Designing a Nanobody Against a Bacteroidota Anti-Sigma Factor Antagonist

An arginine stands beside a patch of leucines on the helical surface of an anti-sigma factor antagonist from Bacteroidota, the target of this nanobody design. Its side chain offers two kinds of contact: a charged tip that can pair with acids, and a hydrocarbon stem against which other groups can rest. The binding effects described here come from predictions on computed structures, not from measurements.

The target, possibly one domain of a larger protein, has the sequence: MINTEKRGRIEIVSLTESKLNALTAETFREEVTLLFSENNSRVIINLTGVDYIDSTGFGALLSLLRVAKNNYGMLKLCSPEEPVKKIFSTLHLDSIFEIYSNLDECLKSFS

The starting nanobody has the sequence: QVQLQESGGGLEQAGDSLRLSCAASGLTSDDDEMGWFRQAPGKEREFVAYIISFVDFTYYTNSVKGRFTISRDNAKNTVYLQMNSLKPEDTAVYYCARARYIRLSTSAEDYDYWGQGTQVTVSS

A model of the two together, with the target as the first chain:
Amino acid sequence: MINTEKRGRIEIVSLTESKLNALTAETFREEVTLLFSENNSRVIINLTGVDYIDSTGFGALLSLLRVAKNNYGMLKLCSPEEPVKKIFSTLHLDSIFEIYSNLDECLKSFS
Amino acid sequence: QVQLQESGGGLEQAGDSLRLSCAASGLTSDDDEMGWFRQAPGKEREFVAYIISFVDFTYYTNSVKGRFTISRDNAKNTVYLQMNSLKPEDTAVYYCARARYIRLSTSAEDYDYWGQGTQVTVSS
């Protein structure tokens, strides 16, 4: 469901699917949760290529944010495509997540 | 097991305020979305509001927006519905509900645990 790349102490997650929805969200949540098995984990979800997220998908992202906070870790998002970015705005979720326009900007935020 | 108990219902006049409480027990780390639904006589159960407990994120059906406020006291594991400017059309049995996972849902089918309901009656 996901691909991971490690840069220093940061895990960068990419989706192998273009949609985060009722069919994919639970597996995505379970796989990313494992990256927070240790305290102080730093995880970026790279949304490049994701063209659809429904309410179940956003629910999964919120659950992961809770996991990150409970483990004293960090969860950040980057590179949302325009349709997804609009839905974040419409649901007022862009005030809850740290969202960066690209991976490079997101990586710089961990200073 | 998760158990939900509503309280605070009663008879009010239009324009009055009322606060409902929902005490929850048996919670796990997976139980982050709580909501209120209501059912008027002869109608389907309809969504009122939900709250995501670890962030200040709330959502309301249009007919109550600006009049009702959902809130949570995490120390008491209790969710509230503050109902201001009550109208006769707010008359219903109000149910507290909890989803096992955050779903951002206004559909009753997506909520896994339910209280027994509390009656709110608003006279003109």

Residues are numbered sequentially along each chain, not by an antibody convention. The arginine is the target's Arg66, and the binder meets it with Ser29 and Asp32 of CDR1. In CDR2, Phe54, Val55 and Phe57 together cover the target's Leu62, Leu65, Arg66, Leu93 and Ile96. In CDR3, Tyr101, Ile102 and Leu104 cover its Arg29, Phe58, Gly59 and Leu62. Each trial alters the working design, the best so far, and is compared with it.

The first trial changes the binder's aspartate 32 to tyrosine and tyrosine 101 to aspartate, and predicted binding is weaker. Asp32 formed a salt bridge with the target's Arg66, while Tyr101 lay against its Arg29. An aspartate might in principle pair with Arg29, but the variant cannot be placed reliably on the target. Either change could be responsible, and neither is kept.

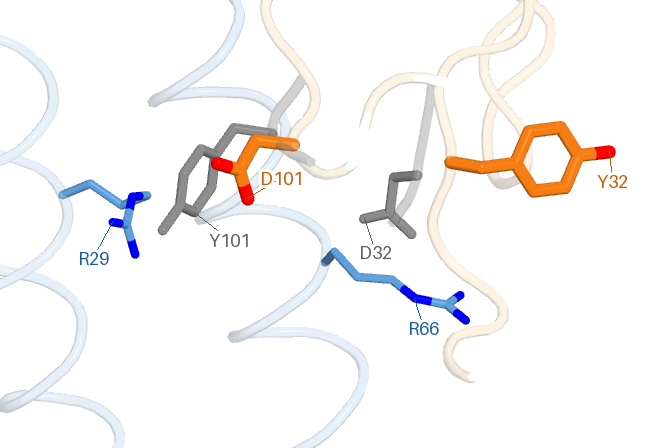
Aspartate 32 to tyrosine and tyrosine 101 to aspartate near the target's Arg29 and Arg66, with old side chains gray, new ones orange and target residues blue. Throughout, dashed lines are the polar contacts of just the one model drawn; only those that persist from model to model count as bonds in the text.

Changing phenylalanine 57 to tyrosine in CDR2 gives a predicted gain. The ring still rests on the target's Leu93 and Ile96, and the new residue also forms a hydrogen bond to the backbone of Leu91. The added hydroxyl probably supplies a polar anchor at no cost to the nonpolar contact. Tyr57 enters the working design.

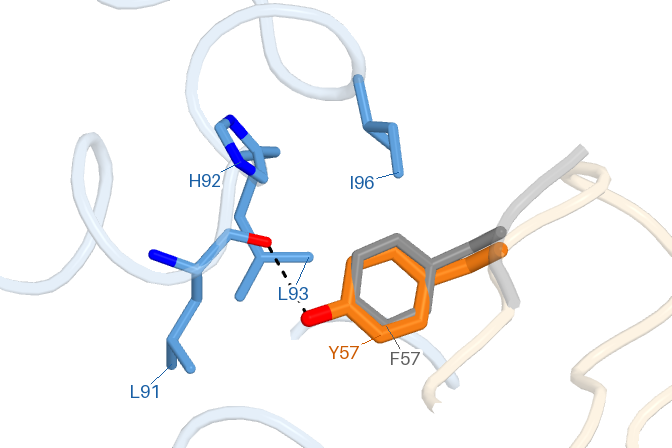
Phenylalanine 57 to tyrosine, with the target's Leu91, His92, Leu93 and Ile96.

When isoleucine 102 in CDR3 is changed to serine, the modelled interaction gets weaker. Isoleucine touched the target's Gly59 and Leu62, whereas serine reaches only Leu62. The binder also loses packing between its Tyr101 and Arg29, and between its Asp30 and Arg66. Glycine leaves a helix surface exposed, and a small polar residue probably covers it poorly. Ile102 stays.

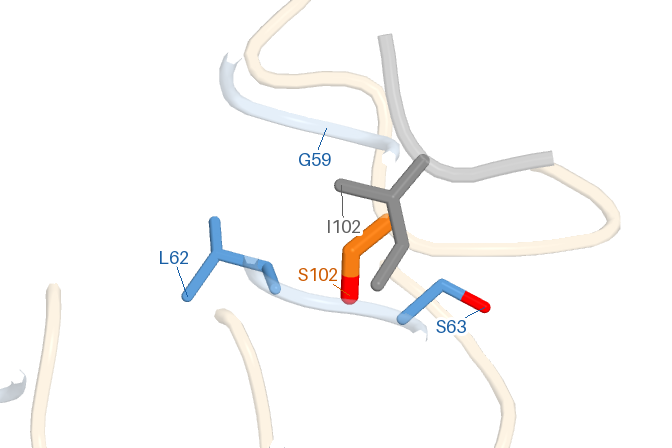
Isoleucine 102 to serine, with the target's Gly59, Leu62 and Ser63.

Next, phenylalanine 54 to isoleucine in CDR2 produces a large predicted loss. The ring spanned the target's Leu62, Leu65 and Arg66, and without it no dependable binding arrangement emerges. Both residues are hydrophobic, so the reach and flat face of the ring seem to matter. Phe54 is retained.

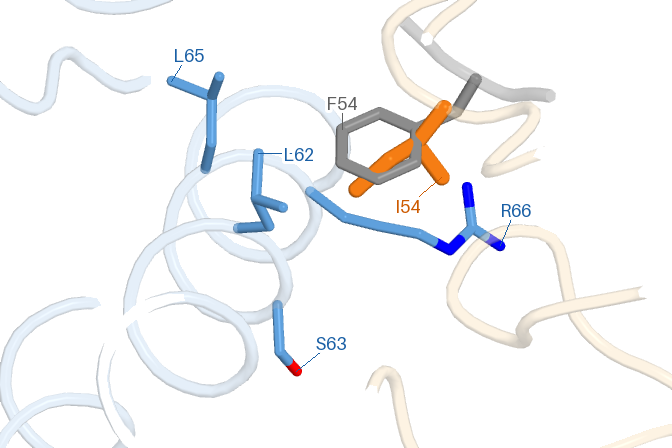
Phenylalanine 54 to isoleucine, with the target's Leu62, Ser63, Leu65 and Arg66.

With valine 55 changed to phenylalanine and arginine 103 to lysine, the binder is more likely to bind, by the model. Val55 reached only the target's Ile96, but Phe55 also covers Leu62, Leu65 and Arg66, taking over the Leu65 contact from its neighbour Phe54. Position 103 gives up a backbone hydrogen bond to the target's Ser55 and now only grazes the surface. The wider nonpolar coverage is a plausible explanation, although the two changes are not separated here. Both are carried forward.

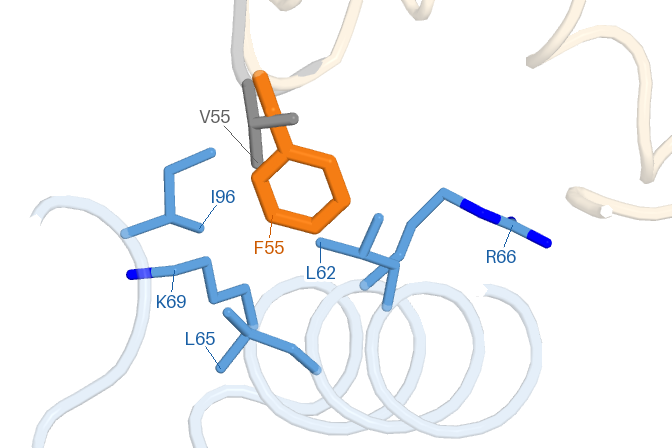
Valine 55 to phenylalanine, with the target's Leu62, Leu65, Arg66, Lys69 and Ile96.

The following trial changes aspartate 32 to threonine and isoleucine 102 to valine, and predicted binding is much weaker. Threonine cannot form the salt bridge to the target's Arg66 and makes no lasting contact. The shorter valine keeps Gly59 but loses Leu62, and the binder's Tyr101 comes away from Arg29. Lost charge pairing and lost packing may both contribute. The working design is unchanged.

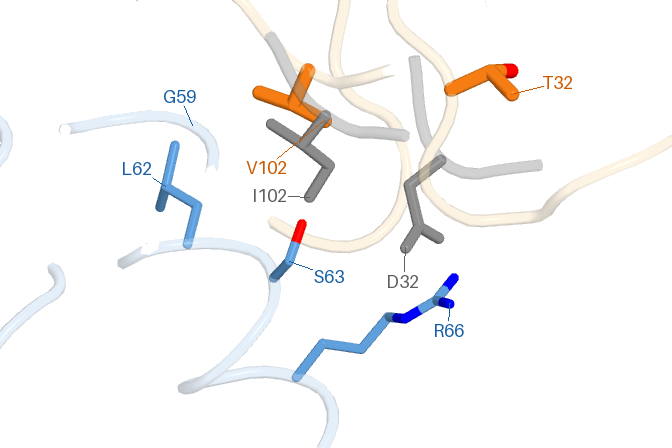
Isoleucine 102 to valine and aspartate 32 to threonine, with the target's Gly59, Leu62, Ser63 and Arg66.

Aspartate 56 to glycine, together with isoleucine 102 to proline, brings a predicted gain. Position 56 has no persistent contact in either form, and Pro102 touches the target's Gly59 and Leu62 just as isoleucine did. In CDR1, Asp31 gains a hydrogen bond to the target's Ser63 while Asp32 loses its salt bridge. These contacts do not clearly explain the result. Glycine permits unusual backbone angles and proline restricts them, so loop shape may be involved. Both changes join the working design.

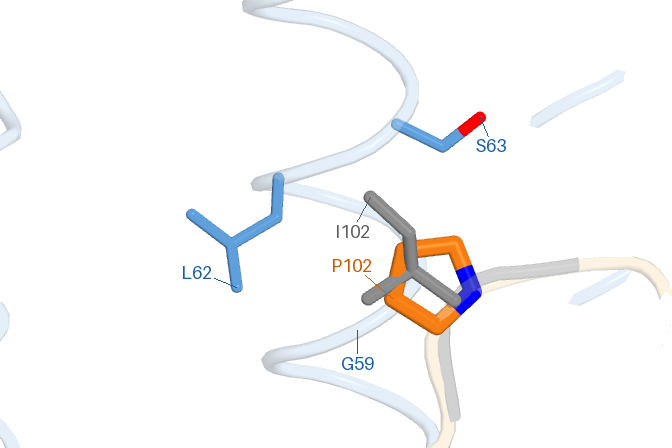
Isoleucine 102 to proline, with the target's Gly59, Leu62 and Ser63.

Changing tyrosine 57 back to phenylalanine makes the modelled interaction weaker. The ring keeps the target's Leu93 and Ile96 and picks up His92, but loses both its packing and its hydrogen bond with Leu91. The binder's Ser29 also loses a hydrogen bond to Arg66. Having now been compared in both directions, the hydroxyl appears useful, and Tyr57 remains.

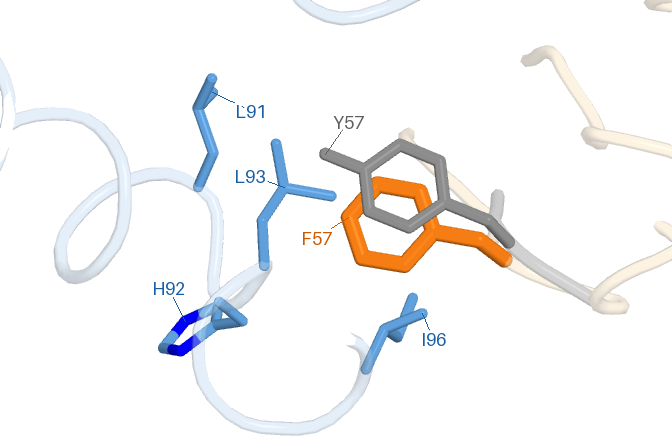
Tyrosine 57 to phenylalanine, with the target's Leu91, His92, Leu93 and Ile96.

A trial of phenylalanine 54 to asparagine with tyrosine 57 to proline leaves the binder far less likely to bind, by the model. Phe54 had by now settled against the target's Arg66 and Lys69, while Tyr57 held Leu91, Leu93 and Ile96. The variant has no trustworthy placement, probably because neither small replacement offers the surface of an aromatic ring. Both changes are discarded.

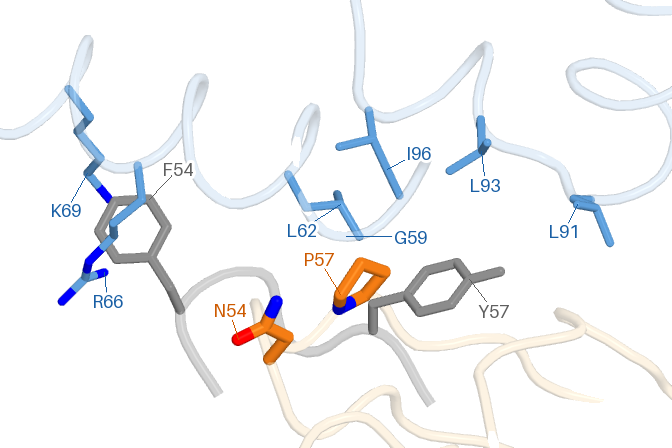
Tyrosine 57 to proline and phenylalanine 54 to asparagine, with the target's Gly59, Leu62, Arg66, Lys69, Leu91, Leu93 and Ile96.

For phenylalanine 55 to glutamate, the result is a large predicted loss. The ring covered the target's Leu62, Leu65, Arg66 and Ile96, and with glutamate the complex becomes uncertain. Although Arg66 is close, most of this surface is nonpolar, and stripping water from a carboxylate there is likely to be costly. Phe55 is kept.

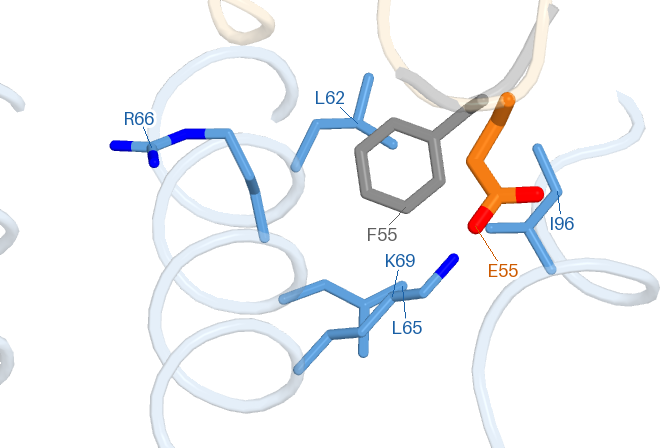
Phenylalanine 55 to glutamate, with the target's Leu62, Leu65, Arg66, Lys69 and Ile96.

In CDR3, leucine 104 to lysine makes predicted binding much weaker. Leucine lay against the target's Phe58 and Leu62, neither of which can compensate a buried positive charge. That mismatch may be why no convincing complex is found. Leu104 stays.

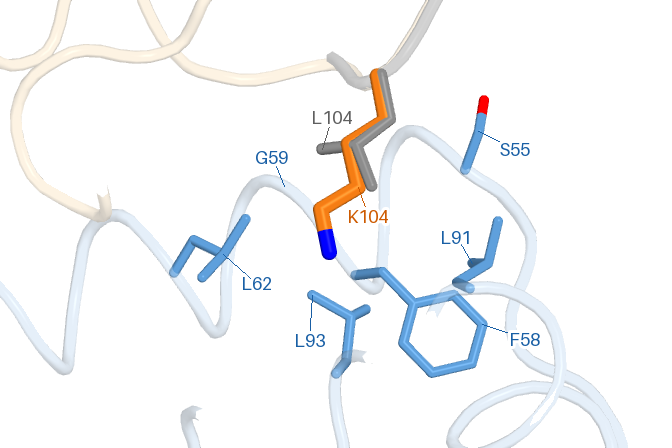
Leucine 104 to lysine, with the variant laid onto the earlier design's pose beside the target's Ser55, Phe58, Gly59, Leu62, Leu91 and Leu93.

When aspartate 30 is changed to leucine and tyrosine 101 to arginine, the modelled interaction gets far weaker. Asp30 had a salt bridge to the target's Arg66, and leucine holds no steady contact. Arg101 pairs with the target's Glu26 but also brings its positive charge close to Arg29. The binder shifts, losing hydrogen bonds from its Ser29, Asp31 and Lys103 to Arg66, Ser63 and Ser55, respectively. One new salt bridge apparently cannot offset all this, and neither change is adopted.

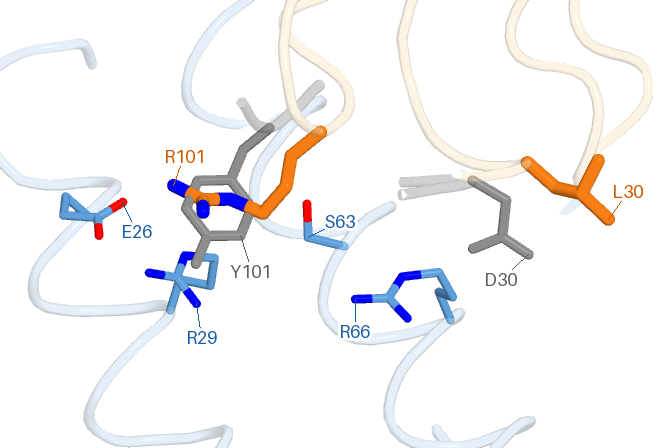
Tyrosine 101 to arginine and aspartate 30 to leucine, with the target's Glu26, Arg29, Ser63 and Arg66.

Isoleucine 52 to valine, in CDR2, yields a predicted gain. Isoleucine only brushed the target's Leu62, yet the smaller valine sits against it, and the binder's Phe55 now reaches Lys69. In exchange, its Ser29 loses the hydrogen bond to Arg66 and its Leu104 leaves Phe58. Removing one carbon may let the loop seat more closely. Val52 enters the working design.

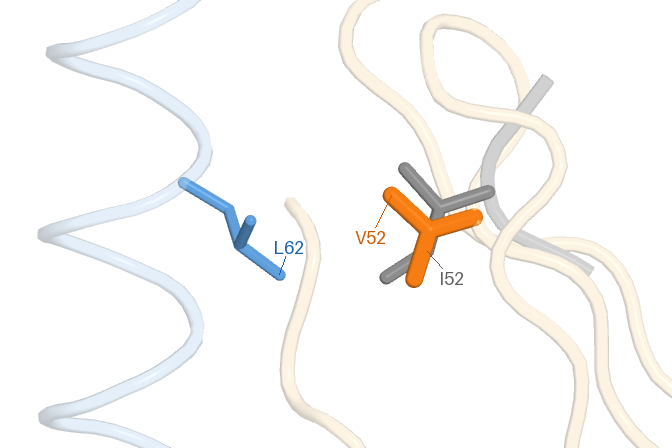
Isoleucine 52 to valine, with the target's Leu62.

With leucine 104 changed to threonine, the binder is less likely to bind, by the model. Leucine rested on the target's Ser55 and Leu62. Threonine forms a hydrogen bond to the Ser55 backbone and touches Phe58, but abandons Leu62. As the lysine trial also suggests, nonpolar bulk seems worth more here than a polar group. Leu104 is retained.

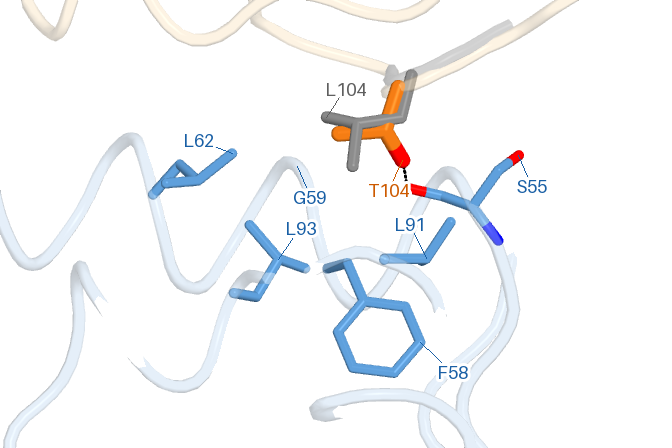
Leucine 104 to threonine, with the target's Ser55, Phe58, Gly59, Leu62, Leu91 and Leu93.

A change of phenylalanine 55 to serine gives a predicted loss. The ring stretched across the target's Leu62, Leu65, Arg66, Lys69 and Ile96, while serine scarcely reaches Leu62. Serine adds no charge, so lost coverage alone appears costly at this position. The working design keeps Phe55.

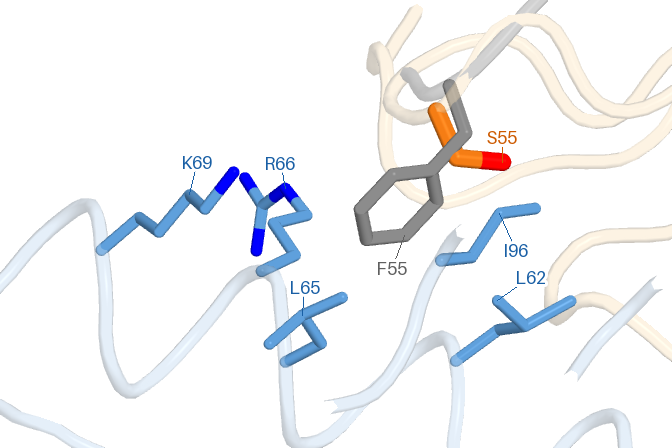
Phenylalanine 55 to serine, with the target's Leu62, Leu65, Arg66, Lys69 and Ile96.

After tyrosine 101 is changed to isoleucine in CDR3, predicted binding is weaker. Both residues lie against the target's Arg29, so the contacts alone do not explain the difference. An aromatic face can interact favourably with an arginine's charged group, which an aliphatic chain cannot match. Tyr101 remains.

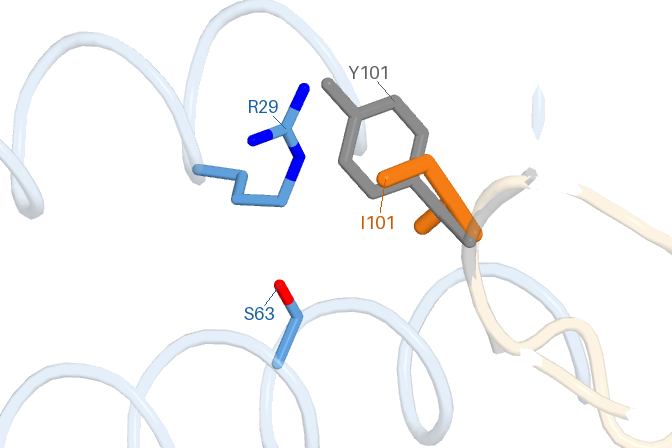
Tyrosine 101 to isoleucine, with the target's Arg29 and Ser63.

The best design overall is the one reached with isoleucine 52 to valine, and it also carries Phe55, Gly56, Tyr57, Pro102 and Lys103. Its predicted binding is much stronger than that of the starting nanobody, and its interface is modelled with confidence.

Its sequence is: QVQLQESGGGLEQAGDSLRLSCAASGLTSDDDEMGWFRQAPGKEREFVAYIVSFFGYTYYTNSVKGRFTISRDNAKNTVYLQMNSLKPEDTAVYYCARARYPKLSTSAEDYDYWGQGTQVTVSS

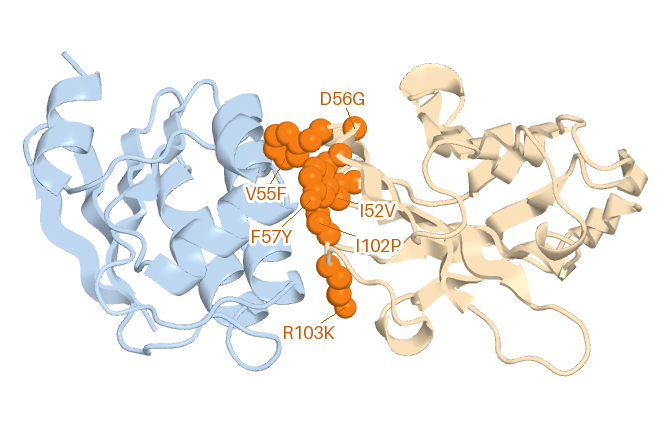
The whole final complex, with the target pale blue, the binder pale orange and the side chains that differ from the start as orange spheres.

Against this target, the predictions favour an aromatic CDR2. Phe54 lies against the target's Arg66 and Lys69, Phe55 spans the surface from Leu62 to Ile96, and Tyr57 covers Leu93 and Ile96 while bonding to the Leu91 backbone. Beside them, the compact Val52 suits Leu62. In CDR3, the predictions favour an aromatic residue at 101 against Arg29, a nonpolar residue at 102 over Gly59, and leucine at 104 on Leu62. In CDR1, the binder's Asp30 and Asp31 end up paired with Arg66, with Asp31 also bonding to Ser63, although no trial isolates their contribution. The predictions argue against charges at binder positions 55 and 104, small polar residues at 55, 102 and 104, and aliphatic substitutes for the rings at 54 and 101.